# Mutations in a minibinder against UPF0301 protein CMQ49_10775

An exposed β-strand poses a mixed chemical problem: its backbone offers hydrogen bonds, while its side chains may be greasy, polar or charged. The site on UPF0301 protein CMQ49_10775, from a Gammaproteobacteria bacterium, presented such a strand beside an acidic loop and a largely hydrophobic patch. All structures and binding outcomes described here were computed by a model, and none was measured experimentally.

Target sequence: MRPCESSGSRHPIRRFPSTCASSTISLRSFAPGSSPAQEQALTANVTLKNQFLLAMPNQVGTYFADTATYICEHNEDGALGIVVNRPSELSLVELLAQMGLETTRVAPDVKILEGGPVASERGFVLHSNDGNFATSLALDDGLMLSTAQEMLEAIARGEGPRDFLVALGYAGWGSGQLEGEIKDNAWLNCPGSKEVLFNTPFGERVDKAAAGLGIDFRLMSGRAGHS

Starting 84-residue minibinder: PRYFRLEHNLKQDATATIYLPNGDTRELILYTTKDERDFELSSDDYDEDEPLAVLTAEYSYEDENGNVHSGSASRMFFVRGPQQ

Predicted structure:
Amino acid sequence: MRPCESSGSRHPIRRFPSTCASSTISLRSFAPGSSPAQEQALTANVTLKNQFLLAMPNQVGTYFADTATYICEHNEDGALGIVVNRPSELSLVELLAQMGLETTRVAPDVKILEGGPVASERGFVLHSNDGNFATSLALDDGLMLSTAQEMLEAIARGEGPRDFLVALGYAGWGSGQLEGEIKDNAWLNCPGSKEVLFNTPFGERVDKAAAGLGIDFRLMSGRAGHS
Amino acid sequence: PRYFRLEHNLKQDATATIYLPNGDTRELILYTTKDERDFELSSDDYDEDEPLAVLTAEYSYEDENGNVHSGSASRMFFVRGPQQ
């Protein structure tokens, strides 16, 4: 039911108390000697944060062939992403056991993802924002990223977030690198989706992410007749 | 060294607490006469063997009417350049 349409109203002007500009802070990297305008122009026009990157056919033969990568951060220093469709042989139960944690509250079929080629022993938890997780970094769209053992401990106790995925390793890009790869058609970027992240089987994630744009990625990538 | 800029629009001078990746803290005064404060991290402020680090800044102050104002910001940064 829509509110009443505007029709030359003589009704009281609705005045909300102005939200006075609250005091805020922000934190960014900079290069000494750069002008603020140069820095702002660079950061304002380029972000793939909260996007999936789907590997295009020129990635065949690389680590990233057939992957979907979720971009957690993208700024003037580079980008960090987690590959979300490459399960490893390691289960979450096995990982928690290796850490000496309880495993009885975790489903035995939860797989650890291979999150990328960098730092393959480093764990990341990409998860829902439905608790007080002080060591998690807030991302876009109500998602959180943790690199802290405390998150895995909470999951082991059955006190973890409602939705999560655990990955070892990450994908990284240096300053300007991801932007160049996009221009070279190495990736198709599409909006991030909690449905793809948490409710889609691994083998379907690439195609489901692309379908959010109305794209049949198998036809674009040439995968349809071969997979 | 890594260089950072803390930008703000505070209405009152306040102390910001910087939580360094190594677990230490640092305090910086934010003045209403300038909308930014620059600072740097040295190798002692983070673990050079870690690929990633998180830097967090927080402030809190009480205005003349007794109202508390607070805020925070975080920044993830690469300690070493990412590798493909």
């Amino acid at each position: 039911m829509r509110p009443c349409e505007s029709s030359g109203s003589r009704h009281p002007i609705r005045r909300f108390p102005s939200t006075c500009a609250s005091s805020t802070i922000s934190l960014r990297s900079f290069a000494p000697g750069s002008s603020p305008a140069q820095e702002q122009a660079l950061t304002a026009n380029v972000t793939l944060k909260n996007q999936f990157l789907l590997a295009m056919p020129n990635q065949v033969g690389t680590y990233f062939a057939d992957t979907a990568t979720y971009i957690c951060e993208h700024n003037e220093d580079g980008a960090l992403g987690i590959v979300v469709n490459r399960p490893s042989e390691l289960s979450l139960v096995e990982l928690l056991a290796q850490m000496g944690l309880e495993t009885t509250r975790v489903a035995p079929d939860v797989k650890i993802l291979e999150g990328g080629p960098v730092a393959s022993e480093r764990g990341f938890v990409l998860h829902s924002n439905d608790g007080n997780f002080a060591t998690s970094l807030a991302l876009d769209d109500g998602l959180m990223l943790s690199t802290a053992q405390e998150m895995l401990e909470a999951i082991a106790r059955g006190e973890g977030p409602r939705d999560f995925l655990v990955a070892l390793g990450y994908a990284g890009w240096g300053s300007g690198q991801l932007e160049g790869e996009i221009k070279d058609n190495a990736w198709l970027n599409c909006p991030g989706s909690k449905e793809v992240l948490f409710n889609t089987p691994f083998g379907e994630r690439v195609d489901k992410a692309a379908a959010g744009l109305g794209i049949d990625f198998r036809l674009m990538s040439g995968r349809a007749g071969h997979s | 060294p890594r260089y950072f800029r803390l930008e703000h629009n505070l209405k009152q001078d306040a102390t910001a607490t910087i939580y360094l990746p190594n677990g230490d803290t640092r305090e910086l005064i934010l003045y209403t006469t300038k909308d930014e404060r620059d600072f740097e991290l040295s190798s002692d402020d983070y673990d050079e063997d870690e690929p990633l680090a998180v830097l967090t800044a927080e402030y809190s102050y009480e205005d003349e009417n007794g109202n508390v104002h607070s805020g925070s910001a975080s920044r993830m940064f690469f300690v070493r350049g990412p590798q493909q």

In the starting model, binder Y3, R5 and E7 in strand 1 paired backbone to backbone with target F30, R28 and S26. Binder strands 4 to 6 covered target I25 and L27 and reached the acidic loop at target E76 and D77. Each design was made from, and compared with, the best one so far, called the parent sequence.

## R75K

R75K left predicted affinity about the same. In binder strand 6, arginine had lain against target L27, R28 and N75, hydrogen-bonded to N75 and formed salt bridges with E76 and D77. Lysine kept only the L27 contact and the E76 salt bridge, but the backbone of binder M76 gained a hydrogen bond to target N75, which may have offset the losses. The mutation was not kept.

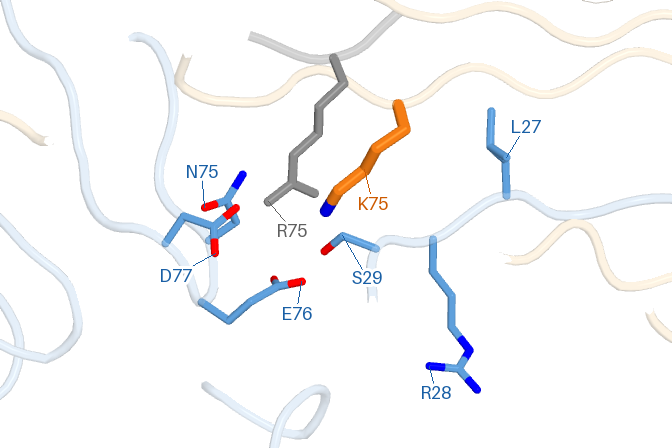
R75K near target L27, N75, E76 and D77, with the old side chain in gray, the new one in orange and target residues in blue. Throughout, dashed lines are the polar contacts of just the one model drawn; the text goes by what most predictions agree on, which may be fewer bonds.

## F39D

With F39D, computed binding went down. Binder F39, in strand 4, had rested on target L27, and the aspartate variant could not be placed reliably on the target. A carboxylate probably paid a price for shedding water beside a leucine. The parent sequence stood.

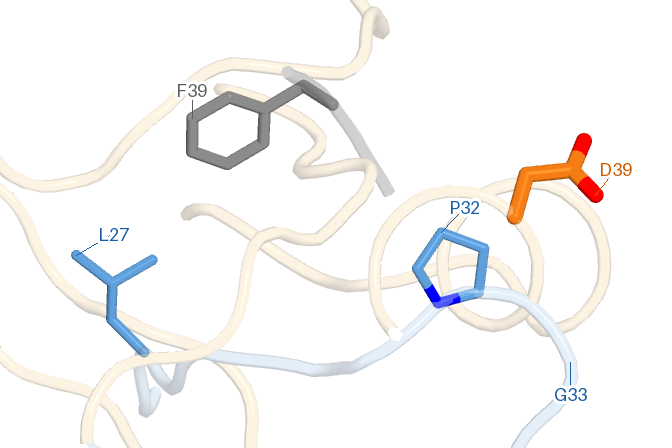
F39D, overlaid on the parent pose, with target L27, P32 and G33.

## F39I/S72N

The F39I/S72N design came out level in the prediction. Isoleucine only grazed target L27, while binder L6 gained a contact with that leucine. In binder strand 6, serine and asparagine at position 72 both hardly reached target I25. Set beside F39D, this suggested that hydrophobic character mattered more than an aromatic ring at position 39. Neither mutation was retained.

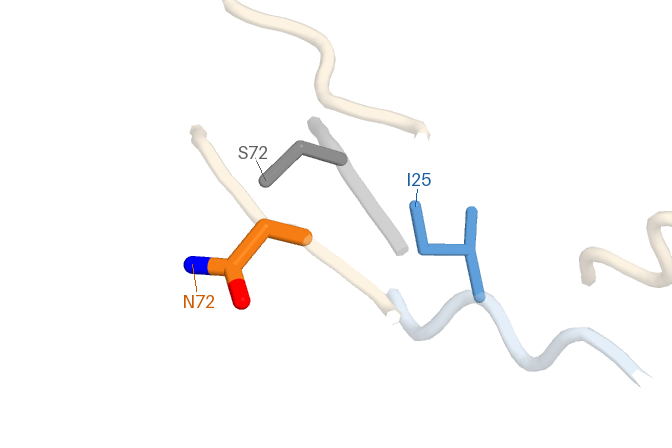
S72N beside target I25.

## E7G/D38F

Predicted affinity fell with E7G/D38F. Besides pairing with the backbone of target S26, binder E7 had made a further hydrogen bond to that serine and a salt bridge with target R28. Binder D38, in strand 4, had touched target F30. No dependable complex emerged for the variant. Glycine removed the charge and may have loosened the strand, but its effect could not be separated from that of D38F. Both were discarded.

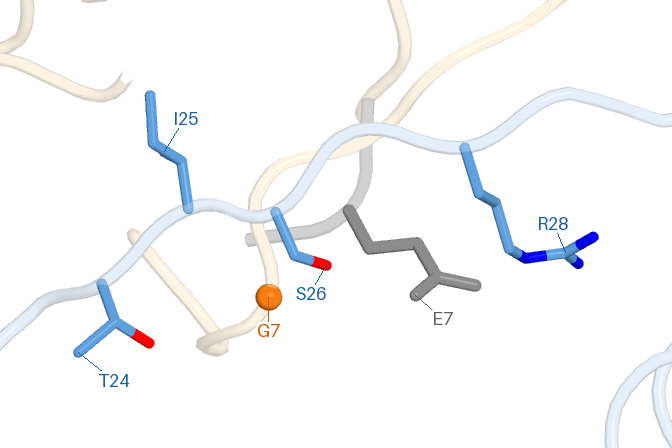
E7G, superimposed on the parent pose, with target T24, I25, S26 and R28.

## N9Y/A73F

N9Y/A73F came out behind in the prediction and was dropped. Binder N9, in the loop after strand 1, had hydrogen-bonded to target S22 and T24, and binder A73 in strand 6 had sat against target I25 and S26. The variant's placement was uncertain. Lost polar contacts at position 9, crowding at position 73, or both could have been responsible.

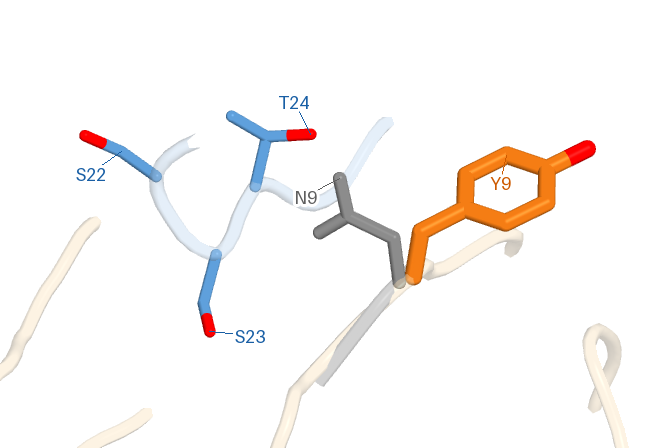
N9Y, overlaid on the parent pose, with target S22, S23 and T24.

## F4L

Computed binding held steady with F4L. In binder strand 1, phenylalanine had contacted target S29, whereas leucine contacted target L27. One hydrophobic side chain apparently stood in for another without advantage, and the parent sequence kept F4.

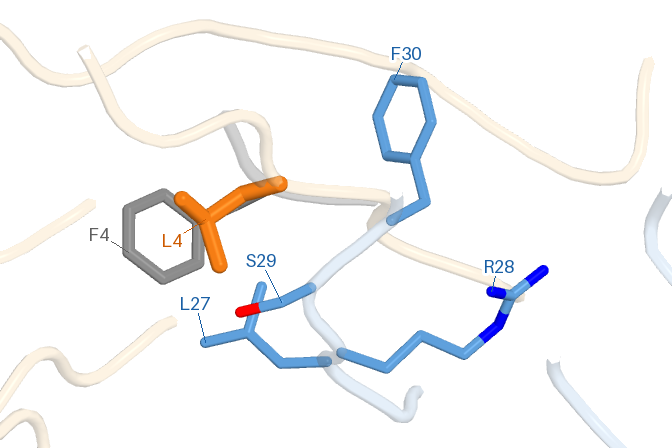
F4L with target L27, R28, S29 and F30.

## F77K

For F77K, predicted affinity was lower. Binder F77, in strand 6, had made no consistent contact with the target, and the variant gave no reliable arrangement, so the contacts did not explain the result. Lysine may have disturbed the binder's own packing. It was not carried forward.

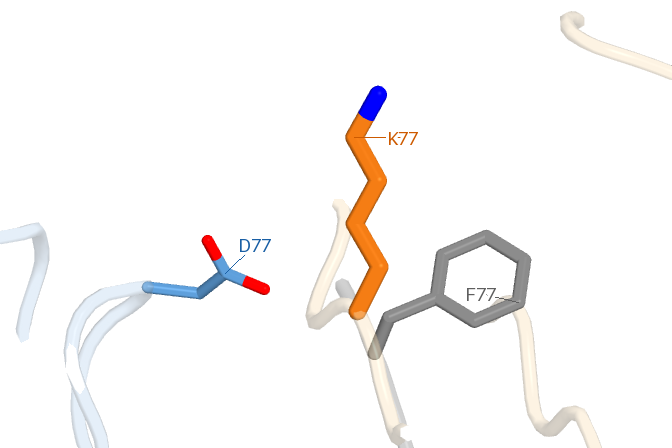
F77K, superimposed on the parent pose, near target D77.

## R75Y

With R75Y, predicted affinity rose sharply. Tyrosine gave up the salt bridges of arginine but still lay against target L27, R28 and N75, and now also against S29 and D77. It hydrogen-bonded to target S29, N75 and E76 and to the backbone of E76 and D77. Binder L6, A57 and A73 also gained contacts with target L27.

Arginine and lysine had performed alike, so a positive charge was apparently not the best match for this acidic loop. A rigid ring tipped with a hydroxyl probably filled the space between the target's strand and loop better while satisfying its polar groups. This design became the parent sequence.

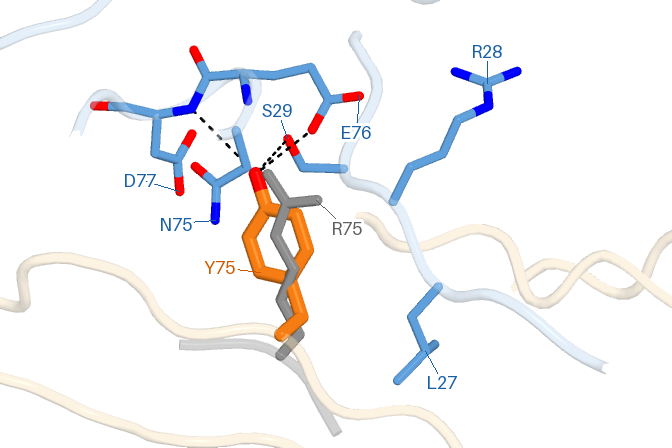
R75Y among target L27, R28, S29, N75, E76 and D77.

## E50P/Q84R

E50P/Q84R came out far behind the new parent sequence in the prediction. Both binder positions lay in loops: E50 had formed a salt bridge with target R122, while Q84 had no persistent contact in this parent. The variant was not docked with confidence. Proline removed the charge and restricted the backbone, a plausible cause, although Q84R may have contributed. The pair was rejected.

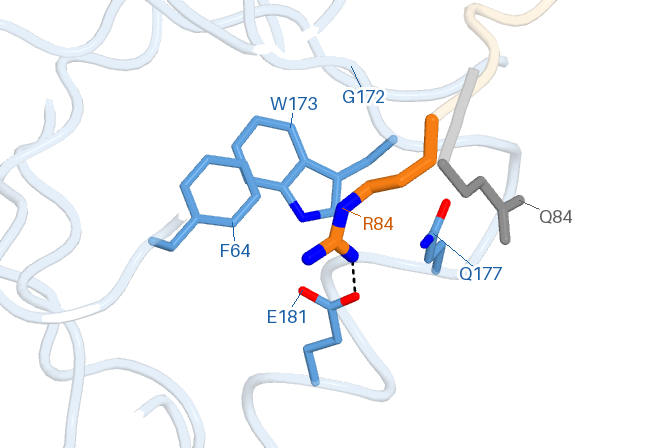
Q84R with target F64, G172, W173, Q177 and E181.

## Y59F

Computed binding went down steeply with Y59F. Binder Y59, in strand 5, had touched target I25 and hydrogen-bonded to the backbone of target S23. Phenylalanine lay against target S23, T24 and I25 but could not make that bond. Since only the hydroxyl had been removed, its hydrogen bond appeared to be worth more than the added packing. Y59 stayed.

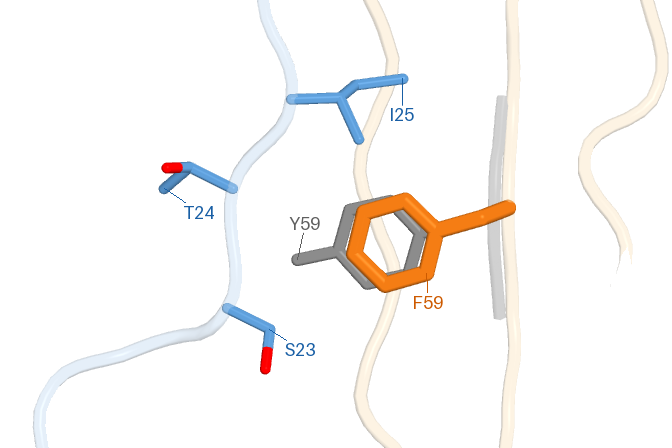
Y59F beside target S23, T24 and I25.

## L6F/D49H

Predicted affinity was much lower for L6F/D49H. Binder L6, in strand 1, had nestled against target I25 and L27, whereas binder loop residue D49 had no stable partner on the target. The model found no convincing position for the variant. A phenyl ring may have been too bulky beside the paired strands, but neither mutation was tested alone, and neither was kept.

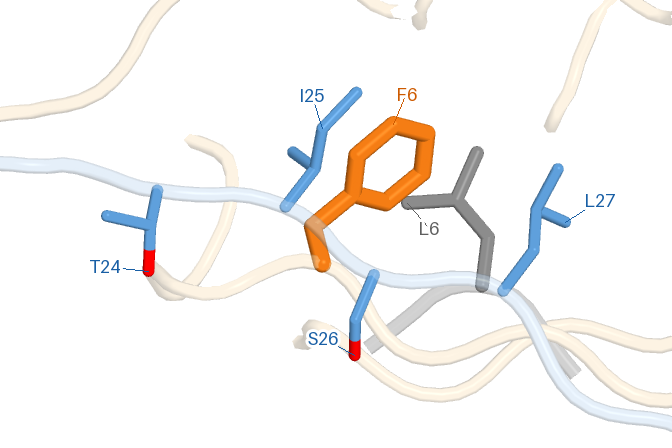
L6F, overlaid on the parent pose, with target T24, I25, S26 and L27.

## F4N/E7Q

F4N/E7Q brought a large fall in predicted affinity. In binder strand 1, F4 had contacted target S29, and E7 had bonded to target S26 and paired its charge with target R28. The variant's contacts could not be assigned reliably. Both designs that removed the E7 charge had fared worse, consistent with a useful salt bridge, but each carried another mutation. Here asparagine also removed the hydrophobic character that F4L had preserved. The parent sequence was unchanged.

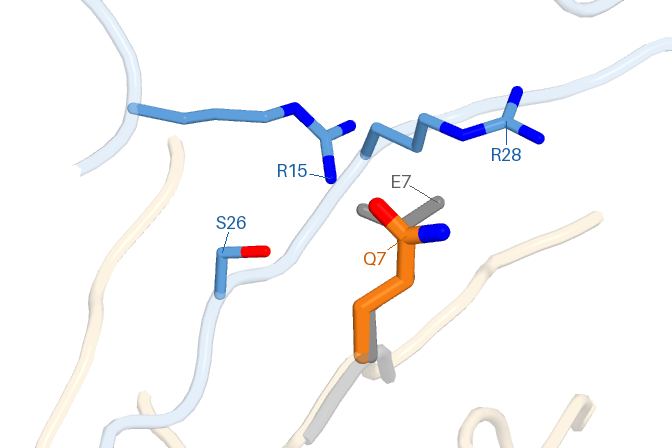
E7Q, superimposed on the parent pose, with target R15, S26 and R28.

## L10M/Y59H

The L10M/Y59H design came out far behind in the prediction and was set aside. Binder loop residue L10 had only brushed target S23, T24 and I25, while binder Y59 had engaged the S23 backbone and I25. No trustworthy complex was obtained. In keeping with Y59F, histidine may have been too short to replace the tyrosine hydroxyl, although an effect of L10M could not be excluded.

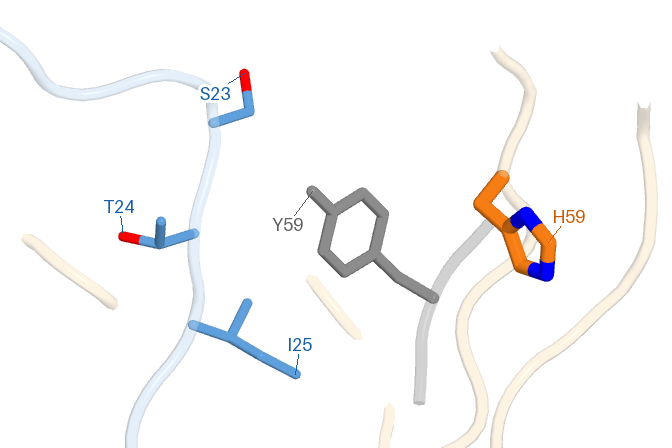
Y59H, overlaid on the parent pose, with target S23, T24 and I25.

## L30F/P82K

After L30F/P82K, computed binding went down markedly. Binder L30, in strand 3, had scarcely reached target I25, and binder P82, in the C-terminal loop, had rested on target G172, W173 and G174. The variant's binding mode was unresolved. Flexible, charged lysine may have been a poor substitute for the compact proline, or phenylalanine may have strained the binder's fold. Neither was adopted.

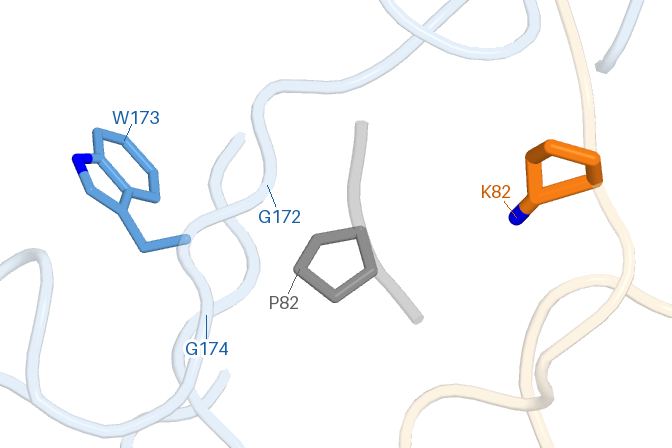
P82K, superimposed on the parent pose, with target G172, W173 and G174.

## L52Y/M76V

Predicted affinity was much higher with L52Y/M76V. In binder strand 5, L52 had contacted target L80 and F124; tyrosine instead lay against target L137, L145 and T147. In binder strand 6, V76 lost the methionine's contact with target L80 but kept those with E73 and L137, along with the backbone hydrogen bond to N75.

The binder also shifted, bringing its P51 against target F124 and Y170 and adding a backbone hydrogen bond between its D49 and target R122. The compact, strand-favoring valine may have made room for tyrosine on the hydrophobic patch, but neither mutation could be credited alone. Both were carried forward.

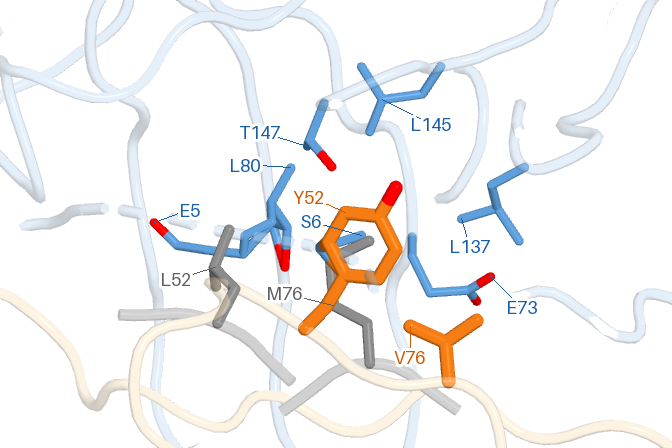
L52Y/M76V with target E73, L80, L137, L145 and T147.

## L52Y/R75Y/M76V and the preferences of the site

The best design combined L52Y/R75Y/M76V. It came out far ahead of the starting sequence in the prediction, and its interface was modelled with confidence.

Final sequence: PRYFRLEHNLKQDATATIYLPNGDTRELILYTTKDERDFELSSDDYDEDEPYAVLTAEYSYEDENGNVHSGSASYVFFVRGPQQ

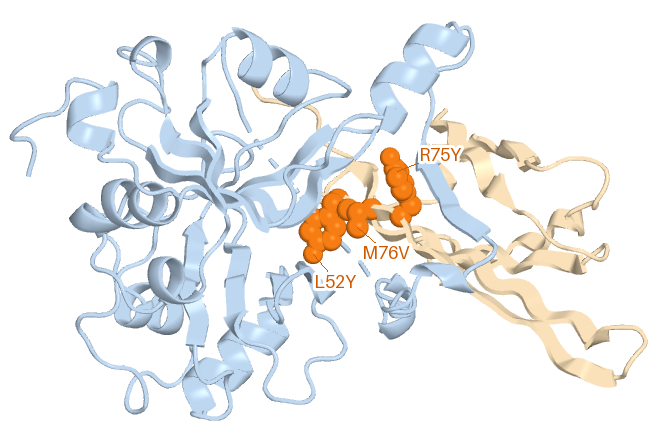
The whole final complex, with the target in pale blue, the binder in pale orange and the side chains of L52Y/R75Y/M76V as orange spheres.

The predictions favored a binder that paired its first strand with target S26 to F30 and covered target I25 and L27 with nonpolar side chains, supplied by binder L6, F39, L55, A57 and A73. The clearest preferences were for tyrosine at binder positions 75 and 59, where a ring could pack and a hydroxyl could hydrogen-bond; in the final model, the partner of Y59 was target T24. Binder Y52 and V76 were favored as a pair around target L137, with binder F78 covering target G78 to L80 nearby.

Hydrophobic replacements were tolerated at binder positions 4 and 39, but the predictions argued against aspartate at 39, lysine at 77 and loss of the hydroxyl at 59. On the weaker evidence of paired mutations, they also favored keeping binder E7 and E50 opposite target R28 and R122, preserving binder N9 and P82, and avoiding bulky rings at binder positions 6 and 73.